# Editing a minibinder against an SMP-30/gluconolactonase/LRE family protein

A phenylalanine lies among aliphatic and charged side chains on one of the target's β-strands, at the site where a 76-residue minibinder is modelled to dock. The target is an SMP-30/gluconolactonase/LRE family protein from Bacteroidota, possibly just one domain of it. Every structure and outcome here is computed, and none is measured.

Target sequence: MPAWRQEAGDHECPLDLPEPGFTPVADNYEGKKFNSPNDAVQRSNGDLFFTDPPYGLEKRANDPAREIPFQGVYKVNGKGQVTLLTDSISRPNGIALTPDEKTLIVANSDPEKAIWYTFDLGSRDSLVNPGILMDVTGEVSQAPGLPDGLKIDSEGTIFASGPGGIWVFGKDRKLLGKIKVEGVASNCALDEKTSTLYITADSLILRVKM

Starting binder: MINLNDLSIKDALKFAAALFKLLAKLHTRADIEIRRISDDELLVKVTVSDDDDDDDPDTYEFVFDSDGNLRQIPAS

In silico complex, binder last:
Amino acid sequence: MPAWRQEAGDHECPLDLPEPGFTPVADNYEGKKFNSPNDAVQRSNGDLFFTDPPYGLEKRANDPAREIPFQGVYKVNGKGQVTLLTDSISRPNGIALTPDEKTLIVANSDPEKAIWYTFDLGSRDSLVNPGILMDVTGEVSQAPGLPDGLKIDSEGTIFASGPGGIWVFGKDRKLLGKIKVEGVASNCALDEKTSTLYITADSLILRVKM
Amino acid sequence: MINLNDLSIKDALKFAAALFKLLAKLHTRADIEIRRISDDELLVKVTVSDDDDDDDPDTYEFVFDSDGNLRQIPAS
């Protein structure tokens, strides 16, 4: 039963039937099991980009069941072929693709490097021109939350869960403001698998698996 | 605690997302705070500014009810 489920943060890892939303079609890289795949985005040609942080492992990065010693950002094509795009992000979590499909944005859920990274997709989808949408490491001590889920709508508006709420950026990557959900943010920390799916995914971030 | 099926939270977030799409066109910055004020109602507070340090940002308050209806309070 080793079908890759759509994210380790899917909260229930139960033996449920397939959930719509995204379809993991891979369970290993070079014969080694993923840590706990968390988020994914699909390109129009069917390729899937996803992140593999340790958060779904009981002991996280130190879990003895862990086979891949890094946290990767991957692509899988329609034939199930998996390509490692980078192993240099400490805790890759949310991932999104700009509407022109030329740029990936990856949330790093590391309290010492709370950053939304940007990468252009070069030849053969190599990650080039690494950049920073925003570094919010200084905000982590001021408000609960880390860079987590993110979504980009068809107009290029970026909705990114982070310290203190959902950070919103325009297509020019200028910060437009934040959406803060009082009370619910505290429950999101406890029930993040469910509330995050509604809060971070709703409207433009719609998730079908709830 | 918010239930997963709390439609008023979903409607408040849809409103917030739509507002930010408008604000992007107007080069306006806003912060949106959503807070539960009763079992059936969420307060939506919108603080609008133009990114300068003027001391008086405009603040608007709305209530979403459990049916997803939106109304402004206070009206003055």

In the starting model, the binder's first helix rests against target F159, V168 and I179, while its first strand runs alongside target residues L175 to E182. Each mutant is made from the best design so far, called the template, and compared with it.

## A to M at position 16

Binder A16, in the first helix, rests against target I179. Does methionine here improve binding?

Prediction: No, it is a large regression. The mutant has no reliable docked structure. Alanine probably suits a spot where the helix comes close to the target, leaving little room for a long side chain, even a hydrophobic one.

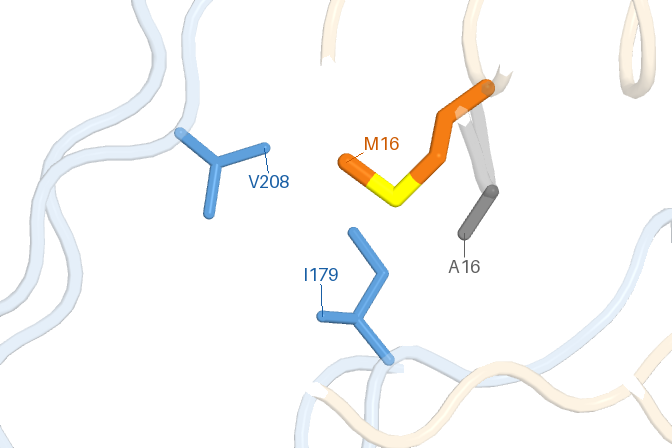
A to M at position 16 near target I179 and V208, with the old side chain gray, the new one orange and target residues blue. These views use one predicted model apiece and draw its polar contacts as dashes; the description keeps to bonds found in a majority of the models.

## L to R at position 26

Binder L26, late in the same helix, makes no consistent contact with the target. Can a mutant with arginine here out-bind the template?

Prediction: No, it roughly ties, and the template stays. The binder shifts, but R26 finds no lasting partner either, which may be why the added charge matters so little.

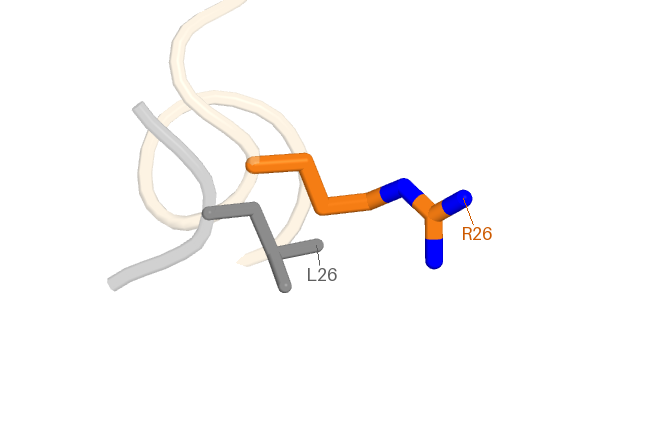
L to R at position 26, with no target residue near enough to draw.

## I to V at position 34

Binder I34, in the first strand, forms backbone hydrogen bonds with target K180 and E182 and leans against V181. Does trimming it to valine reduce affinity?

Prediction: Yes, it reduces it, and the docking becomes uncertain. Valine suits strands and offers the same backbone groups, so the likely loss is the extra carbon that helps isoleucine fill the space beside V181.

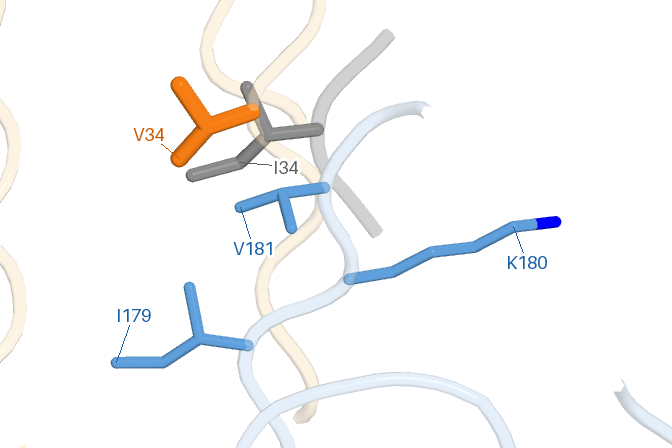
I to V at position 34, beside target I179, K180 and V181.

## A to G at position 30

The backbone of binder A30 hydrogen-bonds to that of target L176. Is glycine an improvement at this strand position?

Prediction: No, it is a major regression, with no dependable placement of the binder. Glycine can make the same bond, but its flexibility may loosen the strand, and it gives up alanine's methyl group.

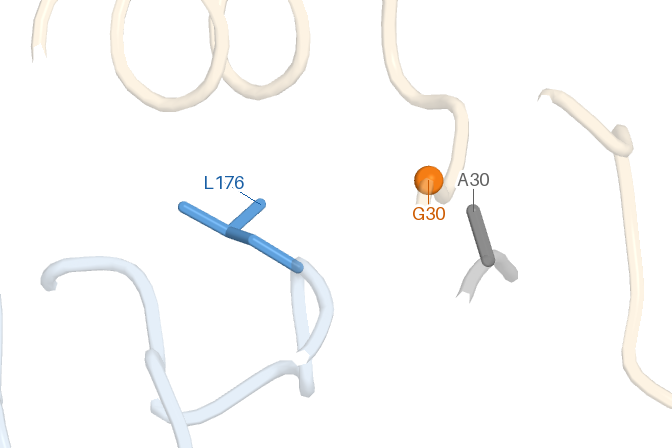
A to G at position 30, next to target L176.

## D to A at position 31

Binder D31, the next strand residue, makes a hydrogen bond to the backbone of target K178. Can the alanine mutant out-bind the template?

Prediction: No, it falls far short, and no convincing complex emerges. Alanine's side chain cannot hydrogen-bond, so the edit probably removes a polar anchor that helps align the strands.

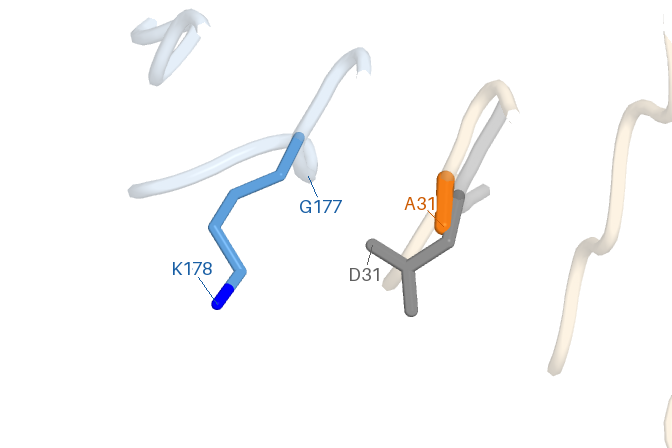
D to A at position 31 near target G177 and K178, with the mutant overlaid on the template's pose.

## F to W at position 20

Binder F20 reaches from the helix onto target V168, L176, G177 and I179. Does tryptophan here lower affinity?

Prediction: Yes, it lowers it sharply, and the binder has no well-defined position. The patch is hydrophobic, but tryptophan's double ring is probably too bulky for it.

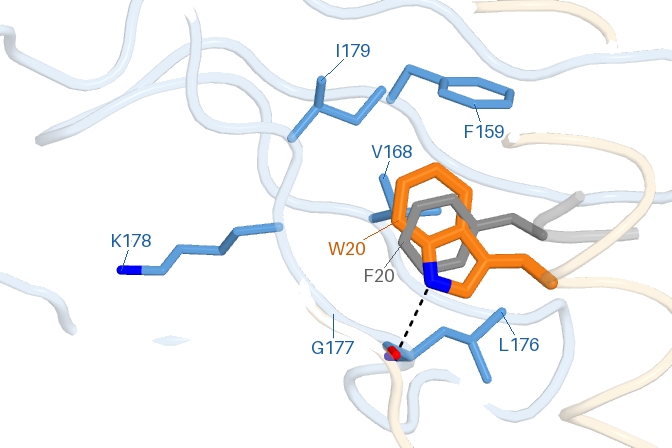
F to W at position 20, among target F159, V168, L176, G177 and I179.

## L to R at position 4, L to A at 13 and R to K at 35

Binder L4, in a loop, has no regular target partner. L13, in the helix, touches target I199, and R35, in the strand, lies against target E182. Do these three edits together improve binding?

Prediction: No, they bring a large regression and leave the docking unresolved. Losing leucine's hydrophobic bulk at position 13 is a plausible cause, but this mutant cannot separate that from the other edits.

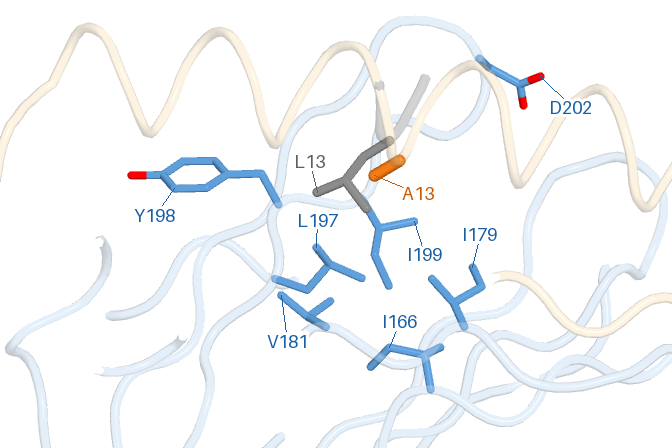
L to A at position 13, with target I166, V181, Y198 and I199 among the nearby residues.

## L to R at position 13

This time binder L13, with its contact to target I199, changes alone. Can the arginine mutant out-bind the template?

Prediction: No, it falls well short, again without a trustworthy complex. Burying a charge among hydrophobic residues is costly. Both replacements tried here are consistent with a need for a sizeable nonpolar side chain, though only arginine is tested alone.

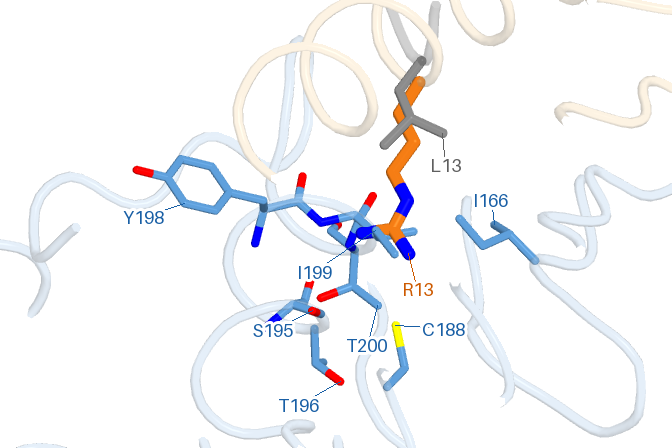
L to R at position 13 near target I166, Y198 and I199, with the mutant overlaid on the template's pose.

## T to K at position 28

Binder T28, in the first strand, only grazes target L176. Does lysine here reduce affinity?

Prediction: No, it raises it, and this mutant becomes the template. K28 itself still just brushes L176, but the binder settles differently. Binder K21 adds a salt bridge with target E155 to its existing one with D153, and binder A30 gains a backbone hydrogen bond with target K178. The benefit seems indirect, and the contacts do not show why lysine prompts the shift.

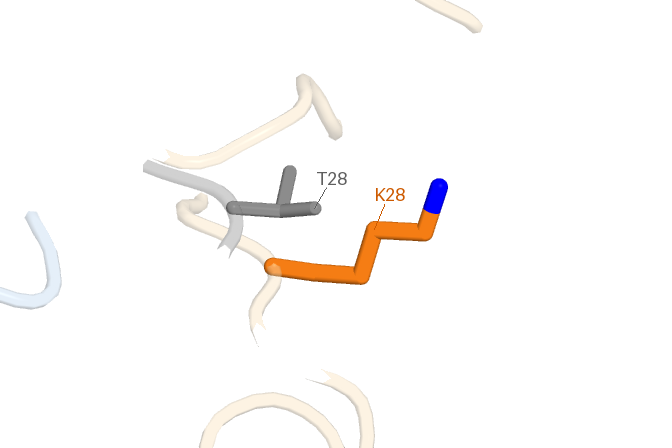
T to K at position 28, where no target residue is close enough to show.

## A to Y at position 30

Binder A30 now pairs its backbone with target L176 and K178. Does tyrosine here improve binding?

Prediction: No, it is a steep regression. The binder moves, yet Y30 keeps the same backbone bonds, so these contacts do not explain the loss. Taken with the glycine result, it suggests a position that needs a side chain but has room only for a small one.

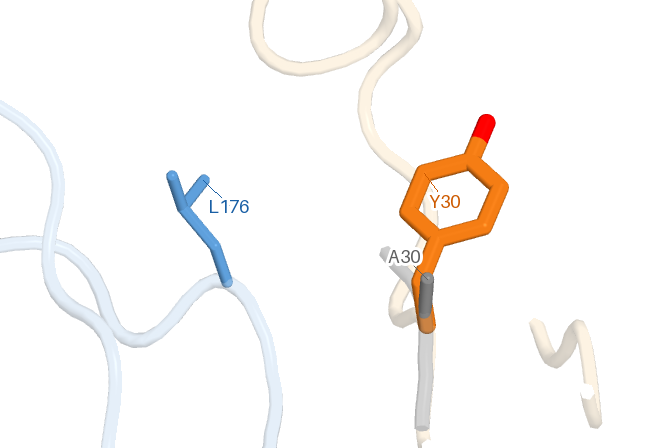
A to Y at position 30, beside target L176.

## F to I at position 20

Binder F20 still covers target V168, L176, G177 and I179. Can a mutant with isoleucine here out-bind the template?

Prediction: Yes, it can, and the edit is carried forward. I20 keeps V168, L176 and I179, though it no longer touches G177 in this model. As the binder shifts, its K21 comes to rest on target T157, and its R29 approaches the like-charged target K178 without erasing the gain. Isoleucine does better than phenylalanine and tryptophan much worse, so a compact hydrophobic side chain probably lets the helix seat more comfortably.

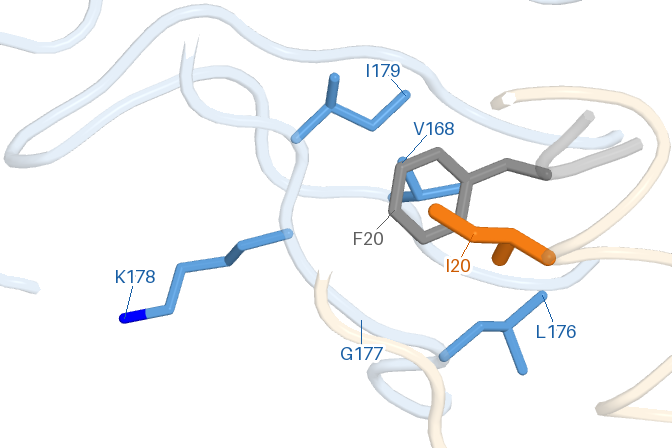
F to I at position 20, facing target V168, L176, G177 and I179.

## M to S at position 1

Binder M1, at the tip of the opening loop, has no persistent contact with the target. Does serine here weaken binding?

Prediction: No, it leaves it about as it is, and the template is unchanged. The binder's position varies, but S1 also stays unengaged, so this terminus probably contributes little.

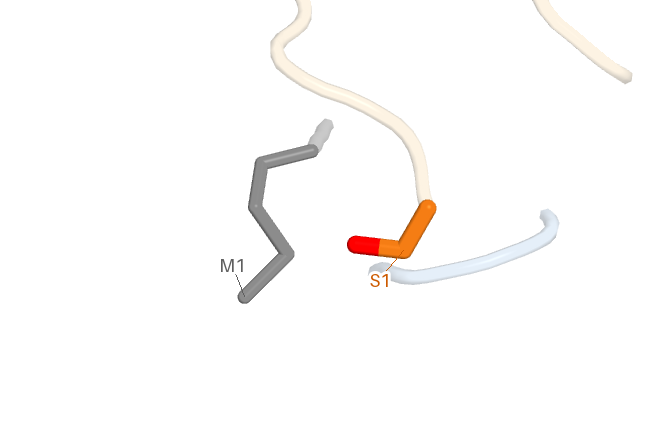
M to S at position 1, with the template overlaid on the mutant's pose and no target residue within drawing range.

## D to E at position 11, E to V at 33 and D to M at 51

Binder D11, in the helix, and D51, in a loop, have no steady target partners. E33, in the strand, makes only glancing contact with target K180 and E182. Does this combination improve binding?

Prediction: Yes, it is an improvement, and all three edits enter the template. E11 remains out of contact, while V33 lies against target E182 and M51 reaches target L176. The binder shifts, and its R29 is no longer close to target K178. Removing an acid near E182, covering L176 and easing the repulsion between positive charges could each help, but no single edit can be credited.

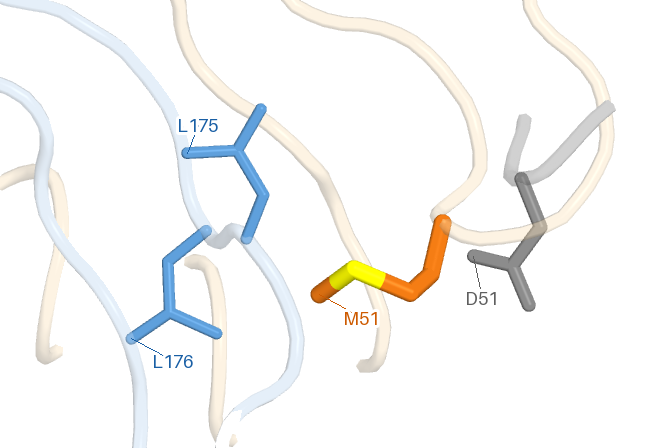
D to M at position 51, near target L175 and L176.

## V to F at position 33

The newly installed binder V33 rests on target E182. Can the phenylalanine mutant out-bind the template?

Prediction: No, it comes out about level, so valine stays. F33 touches both target K180 and E182, but the binder moves and its R35 loses the salt bridge it has with E182 in the template. The gain and the loss may cancel.

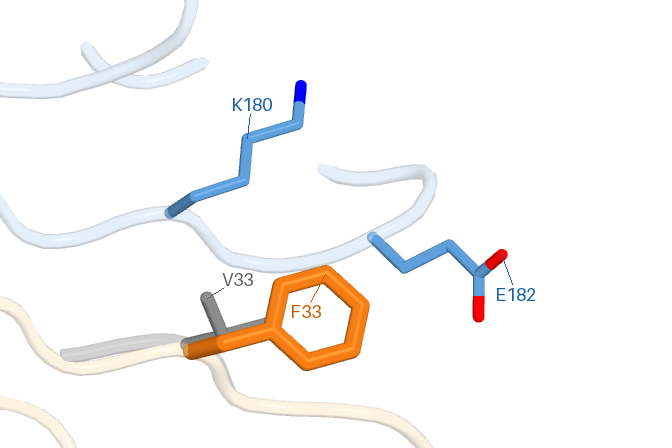
V to F at position 33 beside target K180 and E182, with the template overlaid on the mutant's pose.

## I to F at position 2, K to L at 21 and A to D at 30

Binder I2, in the opening loop, has no stable target contact in this template. K21 forms salt bridges with target D153 and E155 and touches T157, while A30 pairs with the backbone of target L176 and K178. Do these edits reduce affinity?

Prediction: Yes, they reduce it greatly, and no credible docked arrangement remains. Leucine cannot form salt bridges, and aspartate puts a charge beside hydrophobic L176, at a position where other replacements also fare badly. Either could be responsible, and an effect from F2 cannot be excluded.

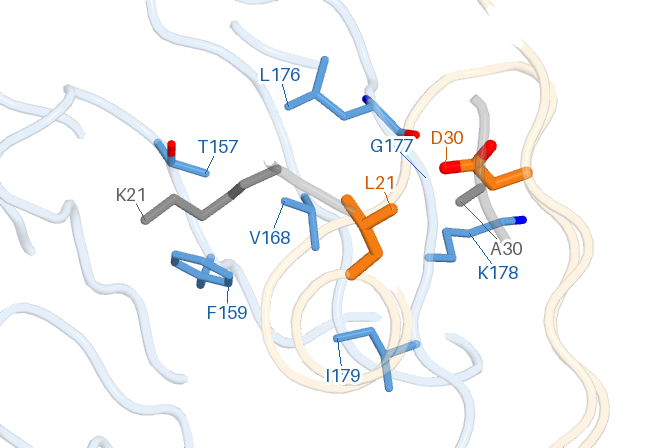
K to L at position 21 and A to D at position 30 near target T157, F159, L176 and K178, with the mutant overlaid on the template's pose.

## The best design

The best design carries T to K at position 28, F to I at position 20, and the joint edits D to E at 11, E to V at 33 and D to M at 51. It is predicted to bind far better than the starting binder, and its interface is modelled with confidence.

Final binder: MINLNDLSIKEALKFAAALIKLLAKLHKRADIVIRRISDDELLVKVTVSDMDDDDDPDTYEFVFDSDGNLRQIPAS

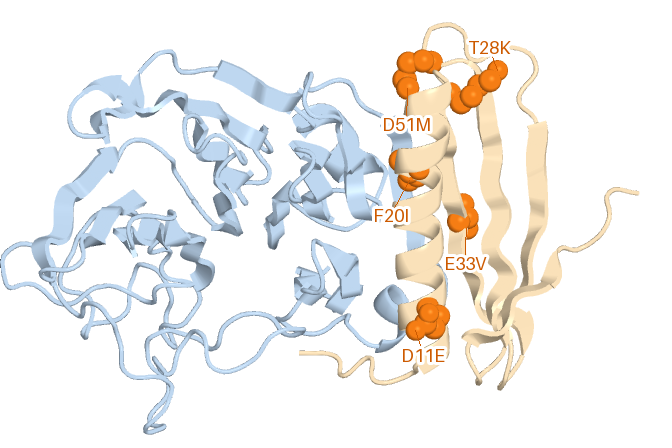
The whole final complex, with the target pale blue, the binder pale orange and side chains that differ from the start shown as orange spheres.

## What this target wants from a binder

The predictions favor a binder strand whose positions 30, 32 and 34 pair with the target backbone from L176 to E182. Along it, they prefer alanine at 30, a hydrogen-bonding aspartate at 31 and isoleucine at 34 against target V181. Valine and phenylalanine serve about equally at 33, and lysine at 28 appears to help indirectly.

On the helix, they favor hydrophobic side chains of carefully matched size: leucine at 13, which touches target Y198 in the final model, alanine at 16 against I179, and isoleucine at 20 over V168, L176, G177 and I179. Binder A17 also touches target F159, and A24 and the loop's M51 touch L176, though their separate contributions are untested.

The best model matches the target's acids with positive side chains, binder K21 with D153 and E155, and binder R35 with E182. These look worth keeping, although neither is edited alone. Positions 1 and 26 show little effect from the edits tried. The predictions argue against arginine at 13, added bulk at 16 or 20, glycine or a large ring at 30, and shortened side chains at 31 or 34.